Antibody Fv variants against a Micavibrio DUF3658 protein

The target is a DUF3658 domain-containing protein from unclassified Micavibrio.

Target sequence: MRRMSNDEIMSQADQDVLFDAMILECLDEEFTKINVLISKVFDALPEAGYTPHVDTGAEIAERLYILIDNGAVYVEGNMRRWRDAAVKLPD

Starting Fv, numbered sequentially along each chain: VH: QVQLQQPGAELVMPGASVKLSCKASGYTFTKYNMHWVKQRPGEGLEWIGEIDPEDGDTNDNQKFKGKATLTVDKSSSTAYMQLSSLTSEDSAVYYCARDLFPNGPVSLPGYWGQGTSVTVSS VL: DIQMTQSPSSLSASLGGKVTITCKASQDIYNILAWYQHKPGKGPRLLIHYSRFLEPGIPSRFSGSGSGRDYSFSISNLEPVDIATYYCLQYFGDATFGAGTKLELK

Folding the sequences together gives this model.
Amino acid sequence: MRRMSNDEIMSQADQDVLFDAMILECLDEEFTKINVLISKVFDALPEAGYTPHVDTGAEIAERLYILIDNGAVYVEGNMRRWRDAAVKLPD
Amino acid sequence: QVQLQQPGAELVMPGASVKLSCKASGYTFTKYNMHWVKQRPGEGLEWIGEIDPEDGDTNDNQKFKGKATLTVDKSSSTAYMQLSSLTSEDSAVYYCARDLFPNGPVSLPGYWGQGTSVTVSS
Amino acid sequence: DIQMTQSPSSLSASLGGKVTITCKASQDIYNILAWYQHKPGKGPRLLIHYSRFLEPGIPSRFSGSGSGRDYSFSISNLEPVDIATYYCLQYFGDATFGAGTKLELK
């Protein structure tokens, strides 16, 4: 597991809750490309008290996949071609 | 220690094909996509495509459809790029590069081989 | 395809000085941009991803910034080892490189 600077104090569970909340906050019922969503979350994290680092984009993506898997986020498109896939909140 | 081993040079005839290799070590081969990049003499870098070694699926630059074919051999941890119908325009250095991130929605060349210099001559 | 317009194509600077290189994308790329250093006879070296985050081992005299379509890369306190060609890469879509900037010391 890689080490984080200022956010090493935050537990993994607390980080997961934060990232999930930020993903859901950045989505609505209109489809958003996955790359755009990840960028929105990445840019919003500092206002929520989290300092992004070199791995943060990939960590956001990992949480997004979990939210899709458990039905909290709806996906359209081929996840293998993630540059073309889009996500939204369920209706 | 991510290492990508590429042959230094290939001399090939016009109209032939060549299969370039990229032998990976120091990481779990199937967890990271492999990128391929072209650089002609005196020119910049050009992305050819990427391959997911787990299932062999590719994301290719349309400019190289019909020219470049990406494959992998999981058992030898080796990625391949075949260039077909070679012309002088294919004379270039070709790099393989392991993705910075594990397979997923964020993908860019992170760790690079030293490149193979391909010369197409008659 | 997303086009990347990189400027300048070459530049010359003094030791200890500062240089700035720019890349402009043909559309918004949402900071999904990297910078590479390339020296002859070697593979390119990733310096920065997500427009501004330094890779491990890259000195803090390298920096990146930007948003939307407009991105900048700077090297301060230039050293002889910084002689190289520098490229931006967008990875929002199918990857495309800028044309490169060749840096020489005076």

Nothing here rests on measurement; every structure and every effect on binding is predicted.

The first mutant has asparagine in place of H:Asp52, phenylalanine in place of L:Tyr30 and aspartate in place of L:Phe53 (H: and L: mark the heavy and light chains; target residues have no prefix). H:Asp52 forms a salt bridge with Arg80, L:Tyr30 contacts Val36 and Ser39, and L:Phe53 lies against Phe42 and Pro52. Predicted binding is far weaker than at the start. No reliable binding mode emerges, though placing a charge against a nonpolar patch is a plausible cause.

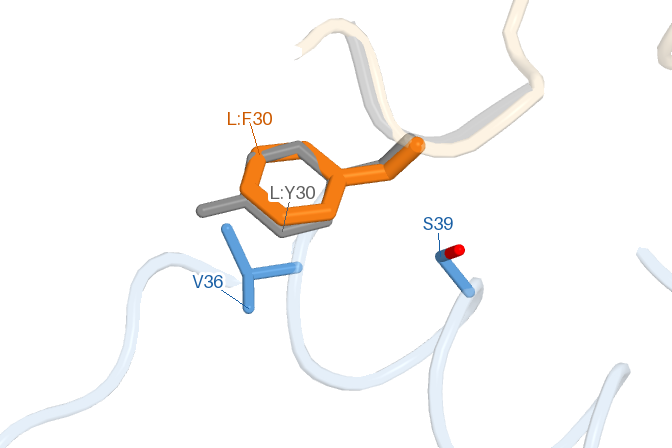
Phenylalanine (orange) in place of L:Tyr30 (gray) near target Val36 and Ser39 (blue), with the mutant laid onto the earlier pose. In every panel, a dashed line is a polar contact in that particular model; the discussion ignores those that don't recur across predictions.

Arginine in place of H:Asp52 reverses the charge facing Arg80. This mutant scores about level with the starting design and is not kept. The arginine only grazes Met79 and Trp82, so the original salt bridge appears dispensable.

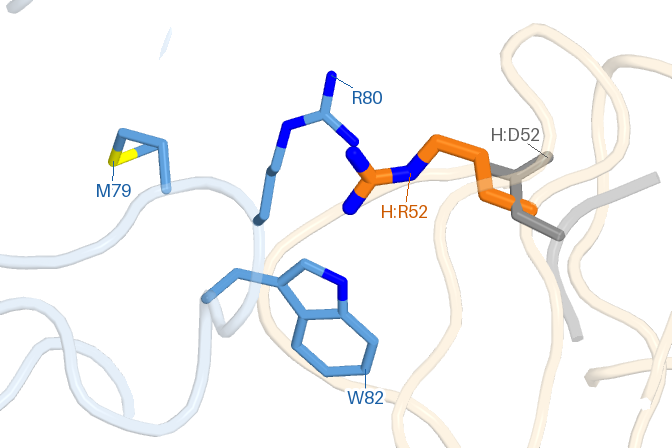
Arginine in place of H:Asp52, with Met79, Arg80 and Trp82.

Aspartate in place of L:Tyr30 removes the ring resting on Val36, at a position whose backbone hydrogen-bonds to Ser39. The edit is expected to reduce affinity. The complex cannot be modelled confidently, but a short, charged side chain probably covers valine poorly.

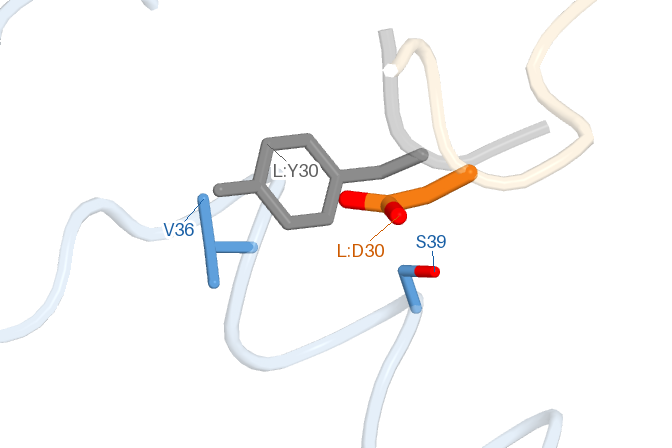
Aspartate in place of L:Tyr30, with Val36 and Ser39.

The next mutant has asparagine in place of H:Ser107, whose backbone bonds to Arg83. Predicted binding is essentially unchanged, and the starting design stays. Asparagine merely brushes Trp82 and Arg83, suggesting that the lost bond matters little.

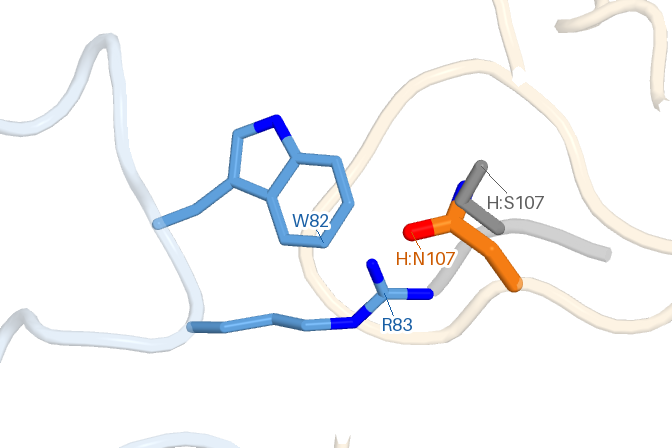
Asparagine in place of H:Ser107, with Trp82 and Arg83.

Arginine in place of H:Pro105 alters a CDR-H3 residue nestled among Ile34, Ile38, Ala61 and Trp82. The mutant comes out ahead in the prediction and becomes the best design so far. Arginine hydrogen-bonds to Tyr65, lies along Tyr65 and Trp82, and pairs its backbone with those of Arg80 and Trp82, while H:Val106 also reaches Trp82. Unlike proline, arginine has a backbone NH to donate, which may help the loop settle against the target.

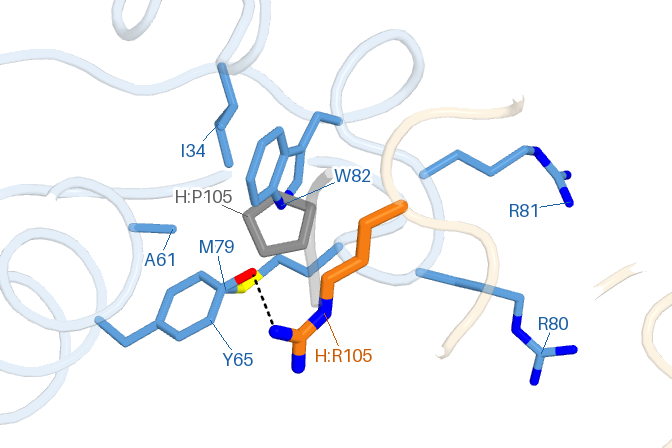
Arginine in place of H:Pro105, with Ile34, Ala61, Tyr65, Arg80 and Trp82.

Onto that design go isoleucine in place of L:Arg52, which pairs with Asp43, and tryptophan in place of L:Tyr91, which has no lasting target contact. Predicted binding is weaker. Isoleucine makes no stable contact, and tryptophan only skims Asn35 and Arg83. Either the lost salt bridge or the added bulk could be responsible.

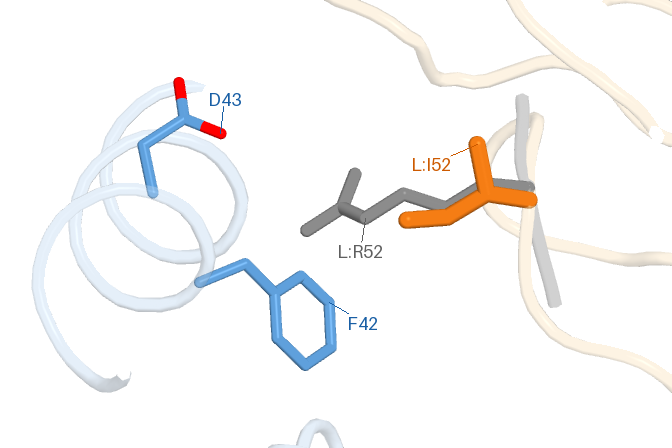
Isoleucine in place of L:Arg52, with Phe42 and Asp43.

Another mutant combines glycine in place of H:Asn103, which grazes Arg80, with phenylalanine in place of L:Ile32, which rests on Asn35. It scores far above the best design so far, and both edits are kept. Glycine still hardly meets Arg80, whereas phenylalanine spans Asn35 and Ser39, and L:Tyr50 gains hydrogen bonds to Ser39 and Asp43. Broader coverage of the target helix may explain the gain, but so may greater freedom in CDR-H3.

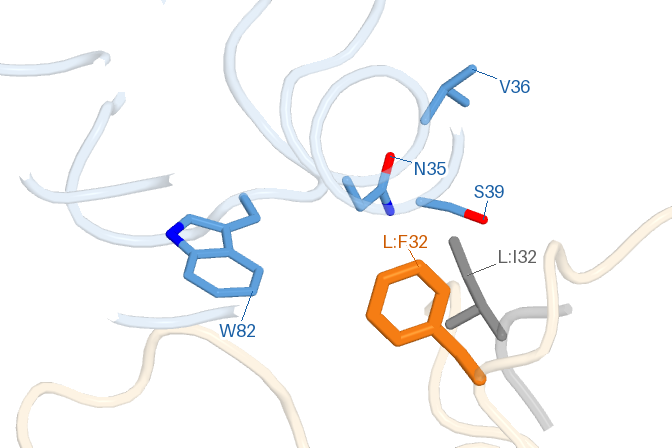
Phenylalanine in place of L:Ile32, with Asn35, Val36, Ser39 and Trp82.

Next come leucine in place of H:Arg105, tyrosine in place of L:Phe32 and serine in place of L:Asp94. The arginine holds Trp82, the phenylalanine covers Asn35 and Ser39, and the aspartate pairs with Arg83. Together the edits are expected to reduce affinity. Leucine meets Ala61 and Tyr65, and tyrosine bonds to the Asn35 backbone, but serine scarcely reaches Arg83. Polar links to Arg80 and Asp43 also disappear, so the cost may be shared.

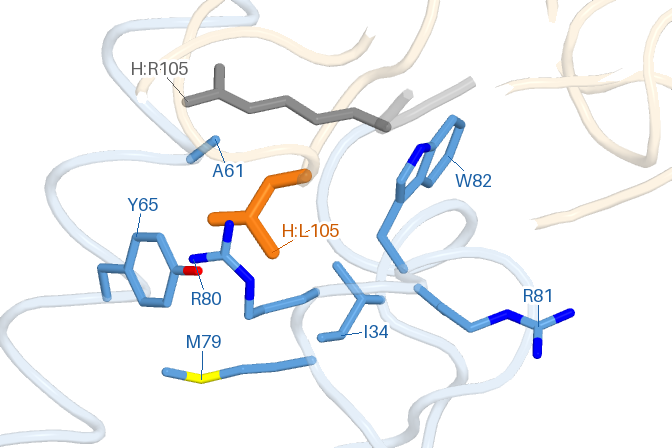
Leucine in place of H:Arg105, with Ile34, Ala61, Tyr65 and Trp82.

Glutamate in place of H:Arg105 and methionine in place of L:Phe32 revisit the Trp82 and Asn35 contacts, alongside tyrosine in place of L:Phe53, which touches Phe42 and His53. This mutant falls far behind in the prediction. Glutamate bonds to Tyr65 and keeps Trp82, methionine spans Asn35, Ile38 and Ser39, and tyrosine shifts to Pro52. These contacts do not explain so large a drop.

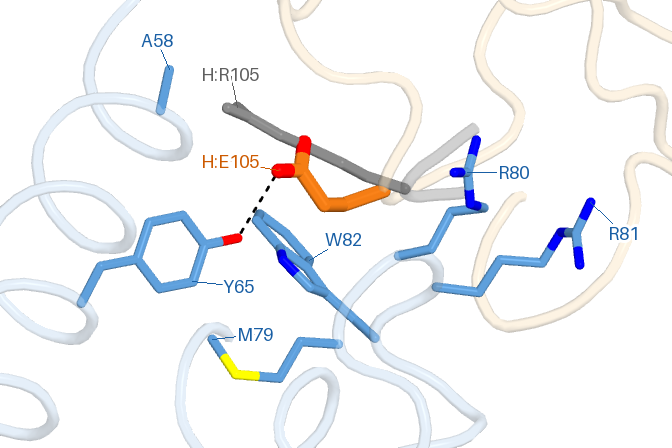
Glutamate in place of H:Arg105, with Tyr65, Arg80 and Trp82.

Leucine in place of L:Phe92 changes a CDR-L3 residue that covers Asn35 and Val36 and bonds to Asn35 through its backbone. Predicted binding is much weaker. No dependable pose is found; the broad, flat ring probably supplies a fit that branched leucine cannot.

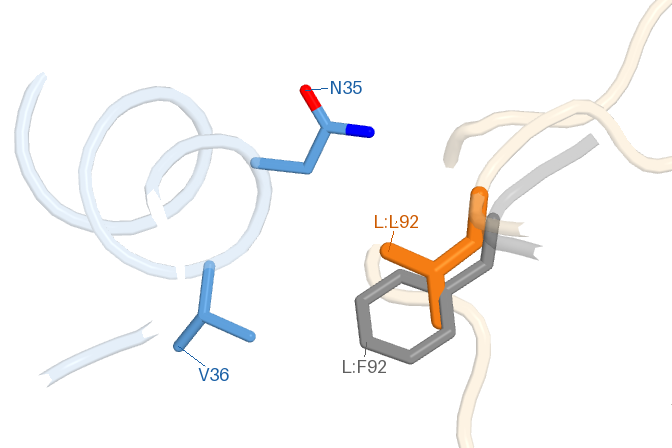
Leucine in place of L:Phe92, with Asn35 and Val36.

Alanine in place of H:Gly110, alanine in place of L:Glu55 and aspartate in place of L:Ala95 all affect residues without persistent target contacts. The set is expected to enhance affinity and is carried forward. L:Asp95 forms a salt bridge with Arg83, which also gains a bond from the L:Gly93 backbone, while the light chain loses its bonds to Asp43. The new charge pair is a likely contributor, although the alanines, still off the target, could act indirectly.

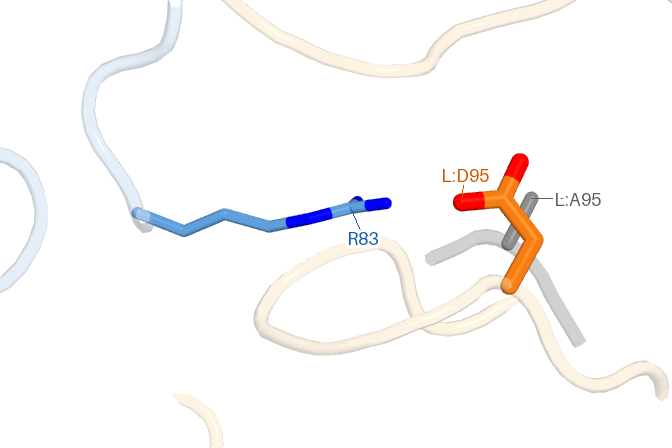
Aspartate in place of L:Ala95, with Arg83.

The following mutant has tyrosine in place of H:Asp57, a salt-bridge partner of Arg81, and valine in place of L:Gly93, whose backbone bonds to Arg83. It comes out about even in the prediction and is not adopted. Tyrosine lies against Arg81 and valine brushes Lys33. Salt bridges from H:Asp55 and L:Asp94 also vanish, so these pairs may matter little or be offset by the new packing.

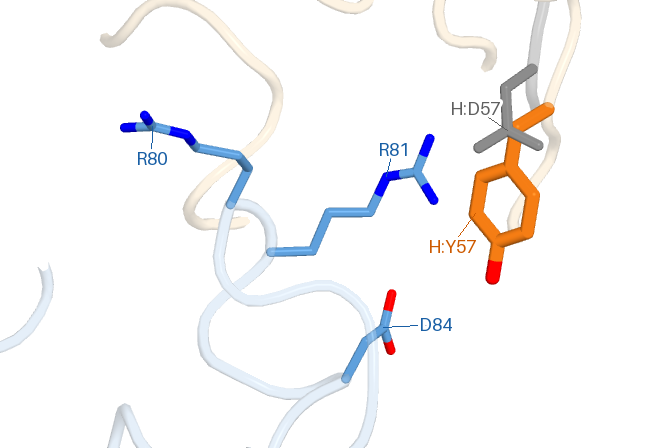
Tyrosine in place of H:Asp57, with Arg80, Arg81 and Asp84.

Leucine in place of H:Arg105, the partner of Trp82, now accompanies aspartate in place of L:Gly93 and proline in place of L:Asp94, both partners of Arg83. The mutant scores far below the best design so far. Leucine turns to Ala61 and Met79, proline hardly contacts Arg83, and the new aspartate sits near the target's Asp84. Charge repulsion and a looser hold on Trp82 may both contribute.

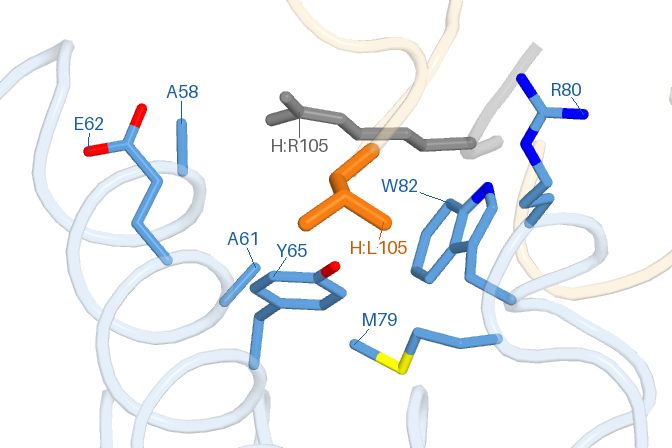
Leucine in place of H:Arg105, with Ala61, Met79 and Trp82.

Glutamate in place of L:Asp94 lengthens an acid paired with Arg83. Expected affinity hardly moves, and aspartate is retained. Glutamate loses the salt bridge, but the L:Tyr91 backbone gains a bond to Arg83, perhaps compensating.

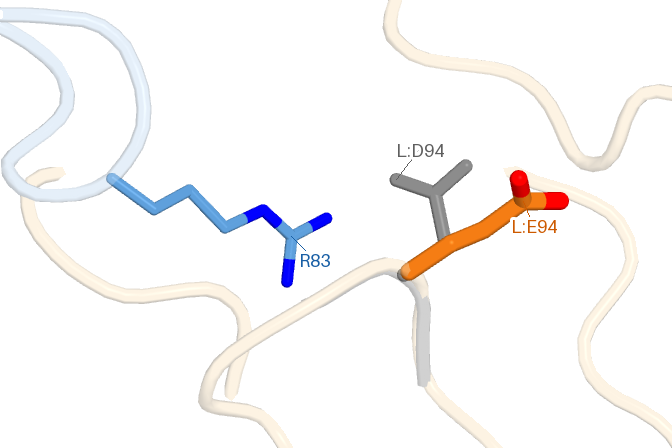
Glutamate in place of L:Asp94, with Arg83.

Tyrosine in place of H:Gly104, glutamine in place of H:Ser107 and tryptophan in place of L:Asn31 enlarge residues that lightly touch, respectively, Arg80 and Arg81, Arg83, and Ser39 and Asp43. Predicted binding is far weaker. Tyrosine engages Arg80 and Trp82, glutamine bonds to Arg83, and tryptophan covers Ser39 and Asp43, but L:Asp95 loses its salt bridge. The extra bulk may disturb the existing fit.

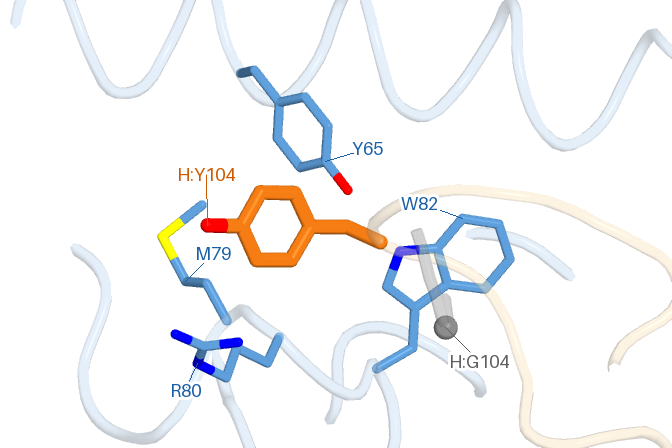
Tyrosine in place of H:Gly104, with Tyr65, Met79, Arg80 and Trp82, and the old binder laid onto the new pose.

A further mutant has valine in place of L:Tyr50, leucine in place of L:Phe53 and glutamate in place of L:Gly93. Both rings lie on Phe42, with the tyrosine also bonding to Ser39 and the phenylalanine reaching His53 and Val54; the glycine bonds to Arg83. It comes out behind in the prediction. Valine and leucine keep Phe42 but give up Ser39 and Val54, and glutamate pairs with Lys33. That pair apparently cannot offset the smaller side chains and lost links to Arg83.

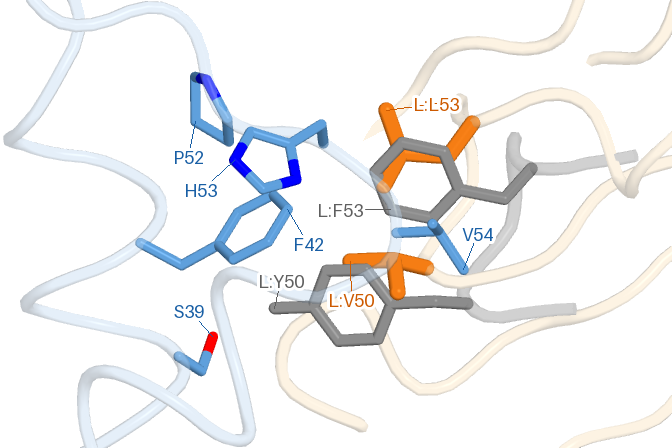
Leucine in place of L:Phe53 and valine in place of L:Tyr50, with Ser39, Phe42, His53 and Val54.

The best design overall carries H:Gly103, H:Arg105, H:Ala110, L:Phe32, L:Ala55 and L:Asp95. Its interface is confidently modelled, and its predicted binding is far stronger than the starting design's.

Final sequence: VH: QVQLQQPGAELVMPGASVKLSCKASGYTFTKYNMHWVKQRPGEGLEWIGEIDPEDGDTNDNQKFKGKATLTVDKSSSTAYMQLSSLTSEDSAVYYCARDLFPGGRVSLPAYWGQGTSVTVSS VL: DIQMTQSPSSLSASLGGKVTITCKASQDIYNFLAWYQHKPGKGPRLLIHYSRFLAPGIPSRFSGSGSGRDYSFSISNLEPVDIATYYCLQYFGDDTFGAGTKLELK

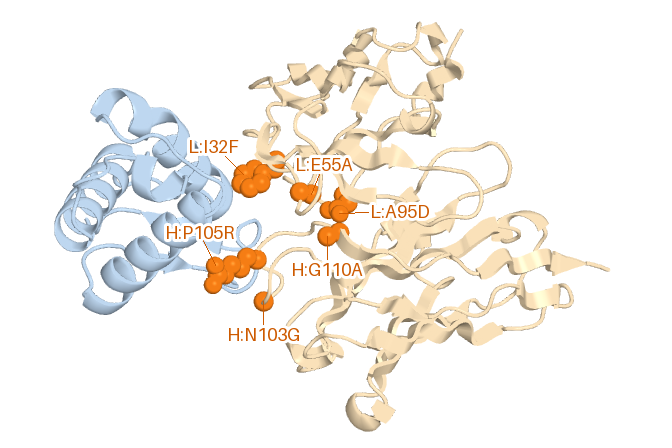
The final complex, with the target pale blue, the binder pale orange and side chains that differ from the start as orange spheres.

The predictions favor aromatic light-chain residues along the target helix from Asn35 to Phe42. Single edits support phenylalanine at L:92 and tyrosine at L:30; support for L:Phe32, L:Tyr50 and L:Phe53 comes only from combined edits. At the target loop from Arg80 to Arg83, they favor arginine at H:105, bonding to Trp82 through its backbone and packing beside H:Val106, with acids such as H:Glu50 and L:Asp95 around Arg83. Not every salt bridge seems necessary, since H:52, H:57 and L:94 tolerate some substitution. The changes to avoid, by these predictions, are replacing the light-chain rings with aliphatic or acidic residues and, less certainly, placing aspartate beside the target's Asp84 or enlarging H:104, H:107 and L:31 together.